Nanobody mutations against a bacterial phosphoesterase

The starting design was a 122-residue nanobody modelled against a bacterial phosphoesterase, or possibly one domain of it. All structures and effects described here were computed, and none was measured.

Target: MASVDYNRSLGASTQSGWAGPAAPSRQAHRTEQGDPHPVPSTIGLISDTHGLLRASAMRALEGVALIVHAGDVGNRDVLFELAALAPVHAVHGNVDDPHVPELAGHRWLSVEGWRVHVSHGHEVGRPSPALLLRRYPEAGLLVFGHTHRAVVHREGARLVVNPGAAGPRRFDVTPSVARVTLSPGQAEVEIVPID

Starting design: QVQLQESGGGLVQAGGSLRLSCAVSGSISSFTIMDWYRQAPGKQRELVASLYSSGDTYYADSVKGRFTITRDNAKNTVYLQMNSLKPEDTAVYYCHARRYRGGLVLTPLDYWGQGTQVTVSS

Predicted complex (target, then binder):
Amino acid sequence: MASVDYNRSLGASTQSGWAGPAAPSRQAHRTEQGDPHPVPSTIGLISDTHGLLRASAMRALEGVALIVHAGDVGNRDVLFELAALAPVHAVHGNVDDPHVPELAGHRWLSVEGWRVHVSHGHEVGRPSPALLLRRYPEAGLLVFGHTHRAVVHREGARLVVNPGAAGPRRFDVTPSVARVTLSPGQAEVEIVPID
Amino acid sequence: QVQLQESGGGLVQAGGSLRLSCAVSGSISSFTIMDWYRQAPGKQRELVASLYSSGDTYYADSVKGRFTITRDNAKNTVYLQMNSLKPEDTAVYYCHARRYRGGLVLTPLDYWGQGTQVTVSS
């Protein structure tokens, strides 16, 4: 379970109960009881849905510990649908109404020792890994959107990820989401093409 | 309290058909995803089929082309039509429904049925 730095927002983190009595578990990787080693956490990244949420995107994000939406949501129903899979942390993009209660200007999360920053990126104009690394120097993982292009950029121990756009296809850019598996000091990024 | 109740399981010969039903005690339209899972003895539970509120579907490769998930909103029921059954389809089948709880962080809520046994003899 990821922690949220509430100093950046007024809301407190909400913990949902997943345990159903006697119900079979879907995937057990999240709950290894009695193992002294921490289990890596996989988080889902999605951006620039622009009101469209594909079933292939939902399938690609199954089993993640939480979902980050990096903005340009387009329609609140996208967030409600994603929330059936995992807790959703979302920011607004340039096409979103910034007063929607589920959307923040940016978010900070702590996941497996990673300080994660999420913004749409439009706040720096045309975002790039270099601009975002300078803008948010305390982040170990920076997640952004806006450009509709998947990016995985490593700079030292720091990582910048754009999951690509998950909404309507634009030109020859394949829609995508990302899965990021985090453990202390390690991050594995998978850009997942969706149809 | 939302309750899911499966029915329609039983013993069937290989090559036969069954239709499972899952009655939902609330409005089925309030759920984003309806799933069928199955668990064979000694194996992990596996997803069989999903029906999204958009109308899109997903099927595991092992059942694709043989199984069909559908819903009837007026009857608050989701179905799994299982054709061309094989002994490998023998399992307890579970209905699963997913929606969300509101708040600053939207979080999932999910509900499970009790399961219904399907046994396919050779």

Residues are numbered sequentially along each chain, without an antibody numbering scheme. The nanobody sat on two helical stretches of the target and the adjoining loop and strand. In CDR1, Thr32 rested on target Glu81 and Ala84, and Ile33 on Met58 and Ala84. In CDR2, Tyr52 lay against target Ala55 and Met58, Asp56 against Ala55, and Tyr58 against Arg59.

In CDR3, Arg98 formed a salt bridge with target Glu62, while Tyr100 and Leu106 shared a nonpolar patch around target Phe80 and Ala83. Binder Val105, Thr107 and Pro108 followed the target surface from His89 back to Ala84. Each mutant was made from, and compared with, the best design so far, called the parent.

Mutant 1. The L106I change was predicted to hurt binding severely. In CDR3, Leu106 had nestled among target Leu79, Phe80, Ala83 and Glu102, with a backbone-to-backbone hydrogen bond to Val88. The mutant could not be placed reliably. Isoleucine is just as nonpolar but branches closer to the backbone, so this site probably depends on shape as well as hydrophobicity.

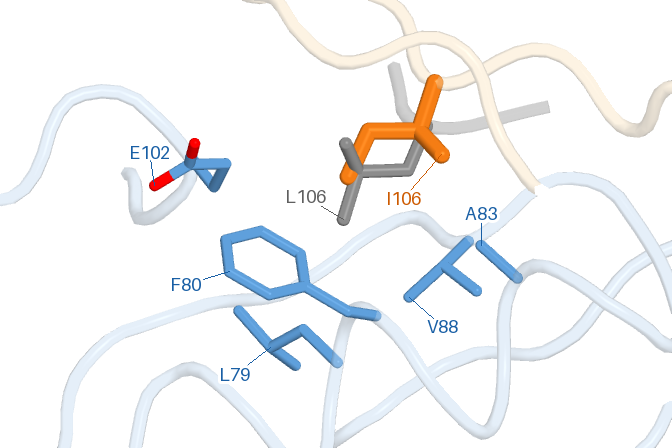
L106I overlaid on the parent's pose near target Leu79, Phe80, Ala83, Val88 and Glu102, with the old side chain gray, the new one orange and target residues blue. Here and below, any dashes link polar atoms that lie close in one sampled model; only those that persist from model to model count as bonds in the text.

Mutant 2. Scoring L104P suggested better predicted binding to the target. Leu104, in CDR3, had only grazed target Pro101, Glu102 and Arg107. Proline kept a light touch on that arginine alone, and the pose shifted. These contacts do not explain the gain, though proline may have steadied the loop by restricting its backbone. This mutant became the parent.

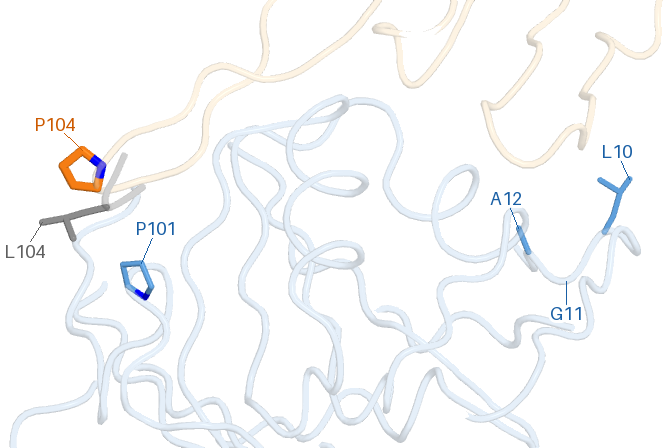
L104P with target Leu10, Gly11, Ala12 and Pro101.

Mutant 3. In the presence of P108L, modelled binding appeared greatly diminished. Pro108 of CDR3 had fitted against target Ala84, Leu85, Ala86 and Pro87, where a helix runs into a loop. Leucine gave no dependable pose. It retains nonpolar character, which suggests that the compact ring or its hold on the backbone was what mattered.

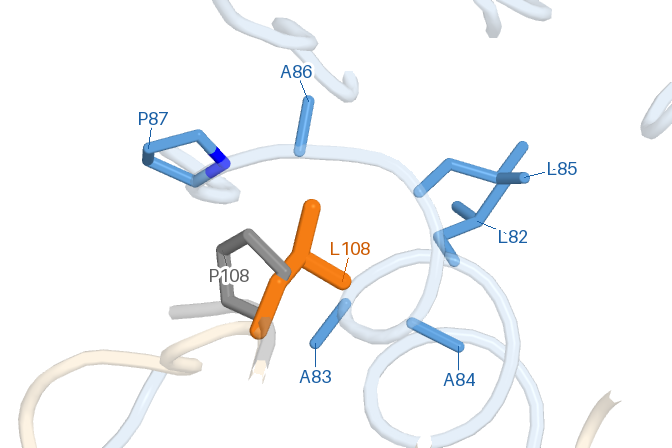
P108L overlaid on the parent's pose beside target Ala84, Leu85, Ala86 and Pro87.

Mutant 4. The P108E change was also predicted to hurt binding badly. The proline's fit against target Ala84 through Pro87 gave way to an uncertain placement. Glutamate brings a charge to a nonpolar surface, but since leucine also fared poorly, loss of the ring is the simpler inference.

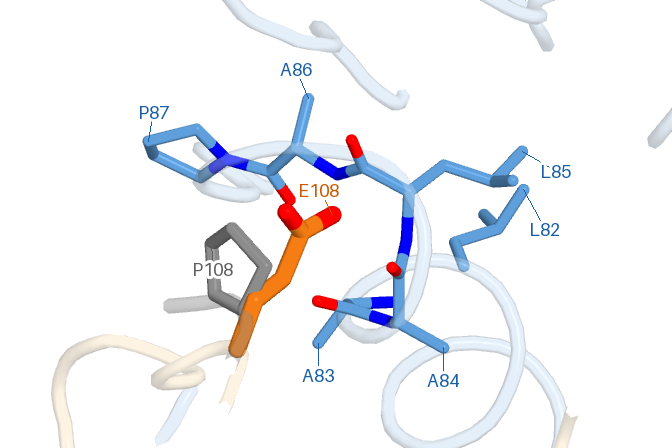
P108E overlaid on the parent's pose beside target Ala84, Leu85, Ala86 and Pro87.

Mutant 5. Scoring Y52K suggested far poorer binding in the model. Tyr52 of CDR2 had rested on target Met58, and with lysine no trustworthy complex emerged. An aromatic face suits methionine well, whereas a flexible, charged chain probably covers it poorly.

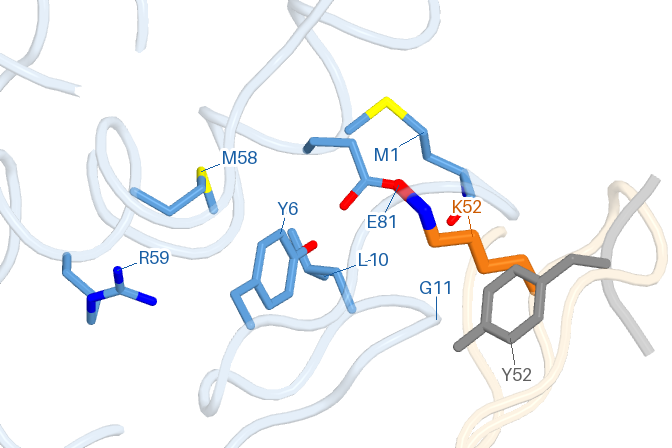
Y52K with target Met58, Arg59 and Glu81.

Mutant 6. In the presence of S54I+L106I, predicted binding appeared sharply diminished. Ser54 in CDR2 had no consistent target contact, while Leu106 still filled its site by target Leu79, Phe80 and Ala83. The mutant's position was unresolved. L106I had been similarly damaging alone, so this result said little about S54I.

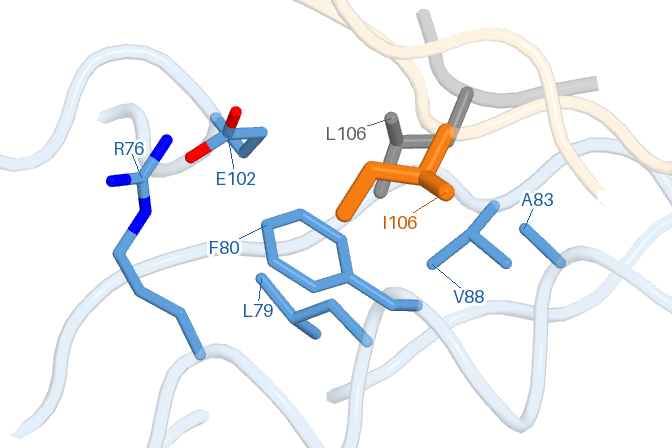
L106I overlaid on the parent's pose among target Leu79, Phe80, Ala83, Val88 and Glu102.

Mutant 7. The Y58N change was expected to hurt binding substantially. Tyr58 of CDR2 had lain against target Arg59, and the asparagine mutant found no reliable pose. A tyrosine ring offers a broad surface for an arginine side chain, which a short amide probably cannot replace.

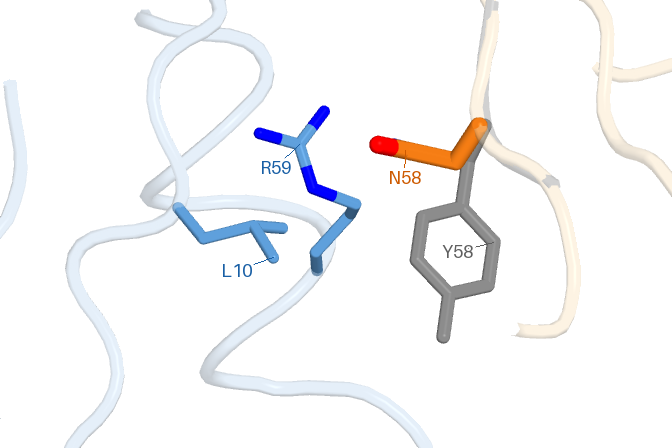
Y58N overlaid on the parent's pose near target Leu10 and Arg59.

Mutant 8. Scoring R99I+L106M suggested much poorer predicted binding. Within CDR3, Arg99 had merely brushed target Ala83 and Ala84, whereas Leu106 was closely engaged around Phe80. No convincing pose remained. Flexible methionine may have filled the leucine's site less well, but neither mutation was tested alone.

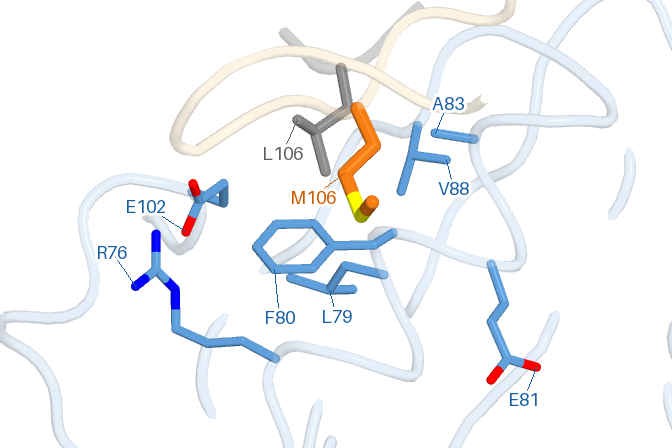
L106M overlaid on the parent's pose among target Leu79, Phe80, Ala83, Val88 and Glu102.

Mutant 9. In the presence of I33L+Y52W, computed binding appeared much diminished. In the parent, Ile33 of CDR1 contacted target Ala84 and Tyr52 contacted Met58. The mutant could not be positioned with confidence, although both mutations preserved the general chemistry. Altered branching or the larger ring could have spoiled the fit.

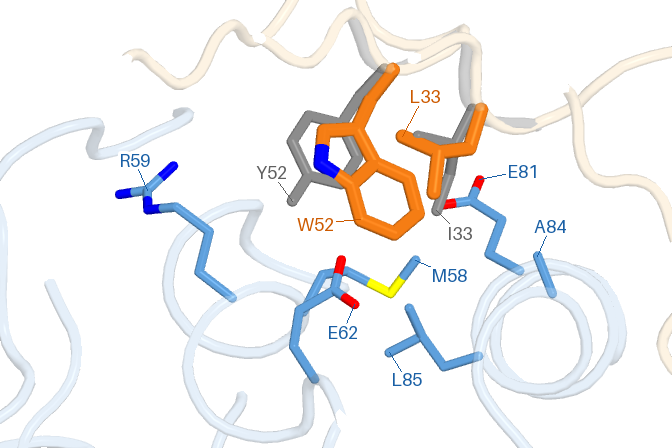
I33L+Y52W overlaid on the parent's pose near target Met58, Arg59, Glu81 and Ala84.

Mutant 10. The T32E+S54V change was predicted to hurt binding heavily. Thr32 of CDR1 had sat against target Glu81 and Ala84, while Ser54 had no steady partner. The resulting pose was unreliable. Repulsion between the new glutamate and target Glu81 is a plausible cause, though a contribution from S54V cannot be excluded.

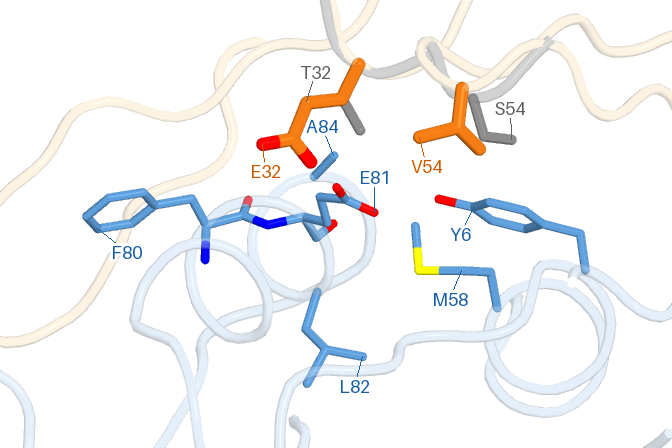
T32E+S54V overlaid on the parent's pose near target Met58, Glu81 and Ala84.

Mutant 11. Scoring Y58Q+V105R suggested far poorer modelled binding. Tyr58 had contacted target Arg59, and Val105 of CDR3 had contacted His89. The nanobody now adopted a different pose, with Gln58 lying against target Trp108 and hydrogen bonding to its backbone, and Arg105 just reaching target Gly156. These contacts evidently did not make up for the original arrangement. Losing the ring at 58 would fit the Y58N result, but V105R may share the blame.

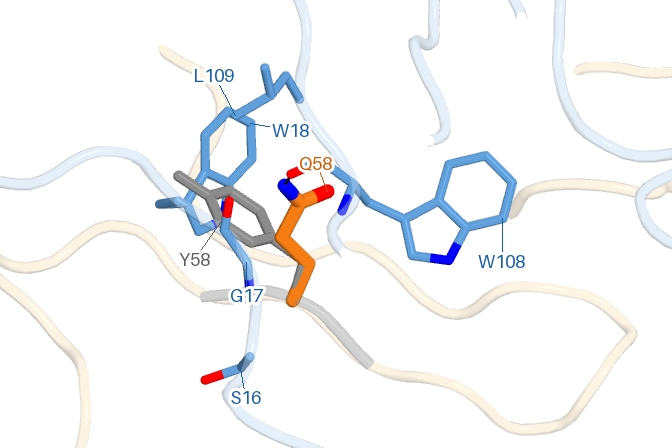
Y58Q with target Trp18, Trp108 and Leu109, with the parent overlaid on the new pose.

Mutant 12. In the presence of D56F, predicted binding appeared strongly diminished. Asp56 of CDR2 had sat against target Ala55, and phenylalanine left no credible pose. That lone contact does not explain so large a loss. The ring may have been too bulky, or the negative charge may have been useful near target Arg59.

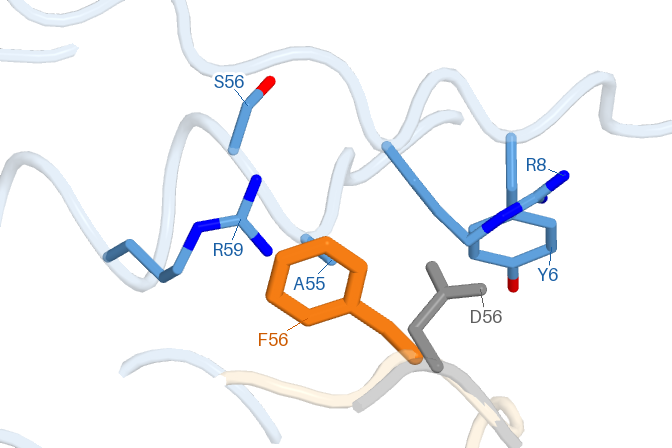
D56F overlaid on the parent's pose near target Arg8, Ala55, Ser56 and Arg59.

Mutant 13. The T107R+D110Q change was predicted to help binding. In CDR3, arginine kept the contact Thr107 had made with target Pro87, but came close to the like charge of target Arg8. Asp110 had lacked a steady contact, and its replacement only skimmed target Gln15. The pose shifted. The contacts offer no clear reason for the gain, and neither mutation can be credited alone. Both were carried forward with L104P as the new parent.

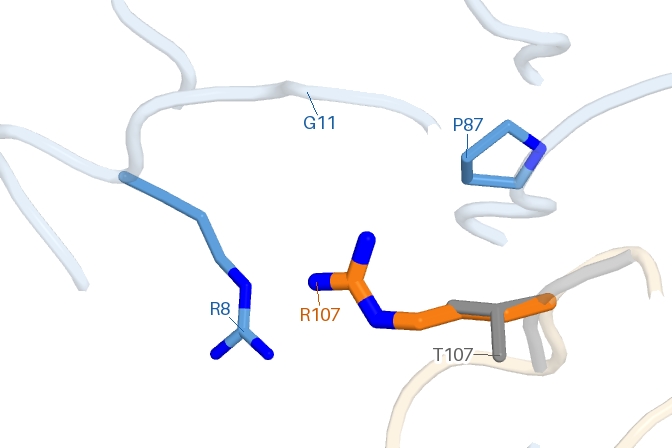
T107R with target Arg8, Gly11 and Pro87, with the previous parent overlaid on the new pose.

Mutant 14. Scoring Y100I+L106F suggested much poorer computed binding. Ile100 in CDR3 kept the tyrosine's contacts with target Phe80 and Ala83 and added Ala84. Phe106 retained target Phe80 and Glu102 but lost Leu79, Ala83 and the backbone hydrogen bond to Val88. The pose shifted, bringing binder Tyr52 onto target Ala55. The lost contacts point toward a poor fit at 106, although Y100I may have contributed.

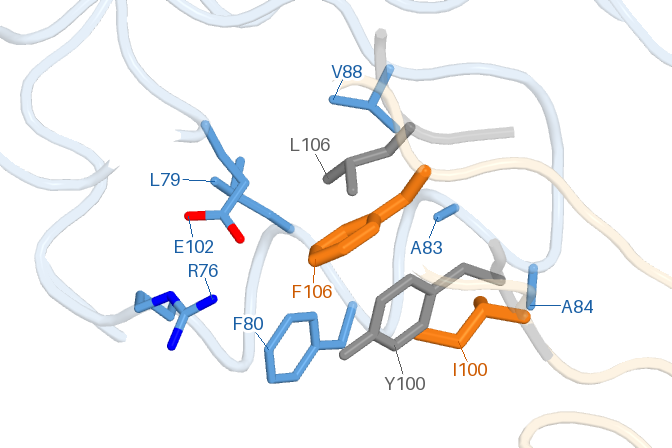
Y100I+L106F with target Leu79, Phe80, Ala83, Ala84, Val88 and Glu102.

Mutant 15. In the presence of L106Y, modelled binding appeared diminished, though less severely than with the other mutants at this position. Tyrosine preserved the contacts with target Phe80, Ala83 and Glu102 and the backbone bond to Val88, and added a hydrogen bond to Glu102. Binder Tyr52 again reached target Ala55 as the pose shifted. Contact with target Leu79 was lost, however, suggesting that the extra polar bond could not compensate for leucine's better nonpolar fit.

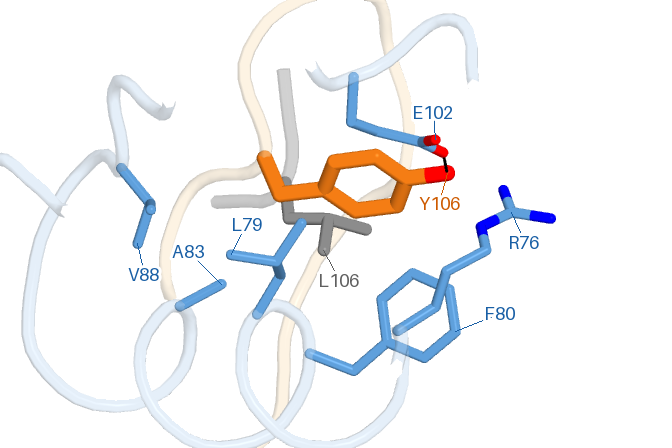
L106Y with target Leu79, Phe80, Ala83, Val88 and Glu102.

Mutant 16. The L106I+P108E change was predicted to hurt binding severely. It replaced both the leucine beside target Phe80 and the proline along target Ala84 through Pro87, and the complex could not be modelled reliably. Each mutation had been damaging alone, and neither rescued the other.

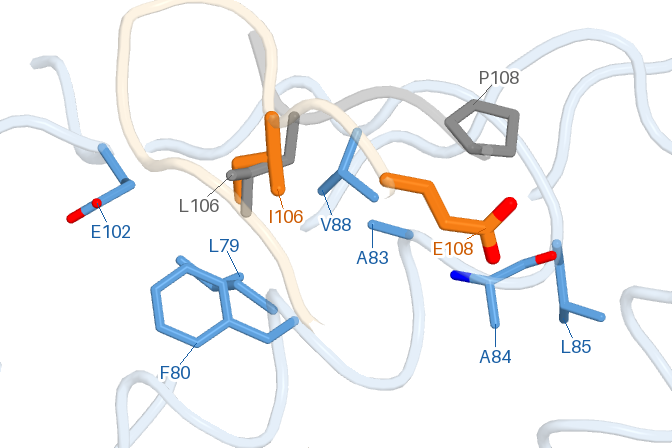
L106I+P108E with target Leu79, Phe80, Ala83, Ala84, Leu85 and Val88.

Mutant 17. Scoring Y52N+L109V suggested far poorer predicted binding. In this parent, Tyr52 covered target Met58 and Arg59. Asparagine lost both and only grazed target Glu81, to which binder Ser53 formed a hydrogen bond in the shifted pose. Position 109 in CDR3 had no consistent contact before or after. Loss of the tyrosine was the likelier cause, in line with Y52K, although L109V was not tested separately.

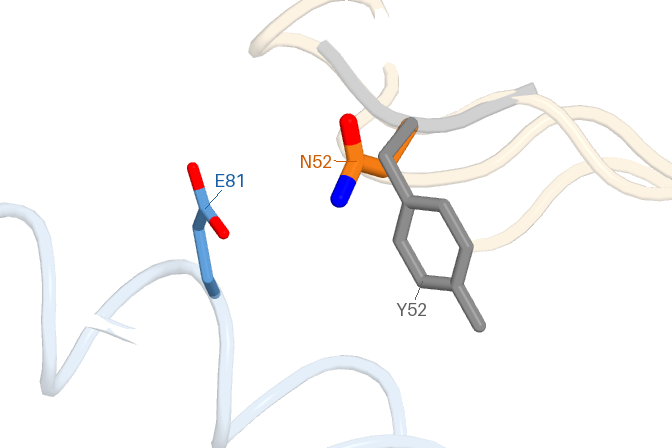
Y52N with target Glu81, with the parent overlaid on the new pose.

Mutant 18. In the presence of T32V, computed binding appeared enhanced. Valine contacted target Glu81 and Ala84 just as threonine had, with a shift in pose. The two side chains are nearly the same shape, so exchanging a hydroxyl for a methyl may have suited Ala84 and the aliphatic part of Glu81. The mutation was kept.

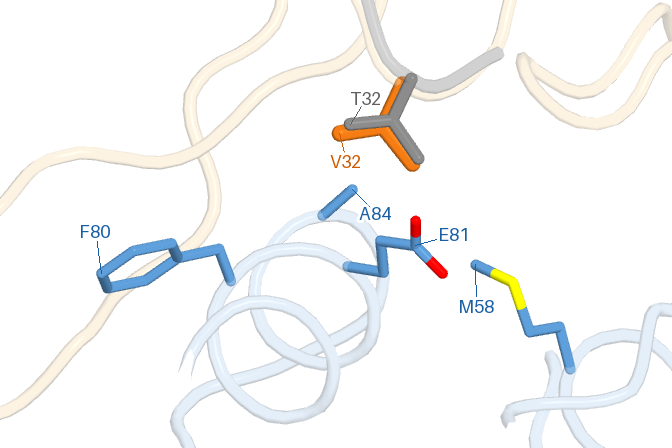
T32V with target Met58, Phe80, Glu81 and Ala84.

The best design overall was T32V+L104P+T107R+D110Q. Its predicted binding was far better than that of the starting design, and its interface was modelled with confidence.

Final design: QVQLQESGGGLVQAGGSLRLSCAVSGSISSFVIMDWYRQAPGKQRELVASLYSSGDTYYADSVKGRFTITRDNAKNTVYLQMNSLKPEDTAVYYCHARRYRGGPVLRPLQYWGQGTQVTVSS

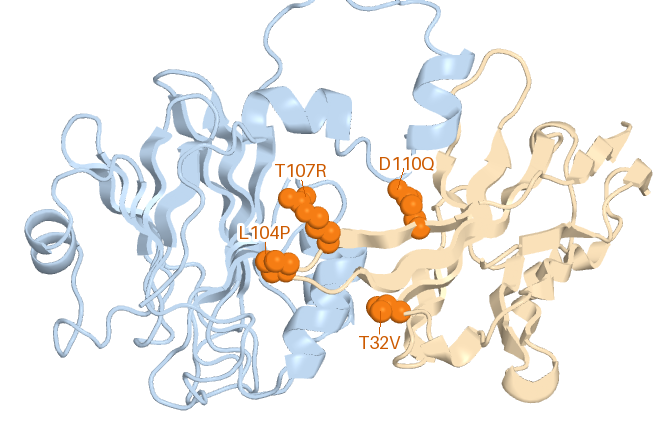
The whole final complex, with the target pale blue, the binder pale orange and the side chains of T32V, L104P, T107R and D110Q as orange spheres.

For this target, the predictions favor closely fitted nonpolar side chains in CDR3. Leucine was best at binder position 106, reaching target Leu79, Phe80 and Ala83 while its backbone bonded to Val88, and proline was best at 108, against target Ala84 through Pro87. In CDR2 they favor tyrosines at 52 and 58 over target Met58 and Arg59, and aspartate over phenylalanine at 56. In CDR1 they favor small, nonpolar valine at 32, beside target Glu81 and Ala84.

Binder Ile33, Tyr100 and Val105 remained in the interface but were mutated only in pairs, and the salt bridge from binder Arg98 to target Glu62 was never tested, so their individual requirements are less certain. The predicted gains in CDR3 came at its lightly engaged positions, from proline at 104 and the pairing of Arg107 with Gln110. The predictions argue against reshaping Leu106 or Pro108, replacing the CDR2 tyrosines with polar chains and, more tentatively, placing an acidic side chain beside target Glu81.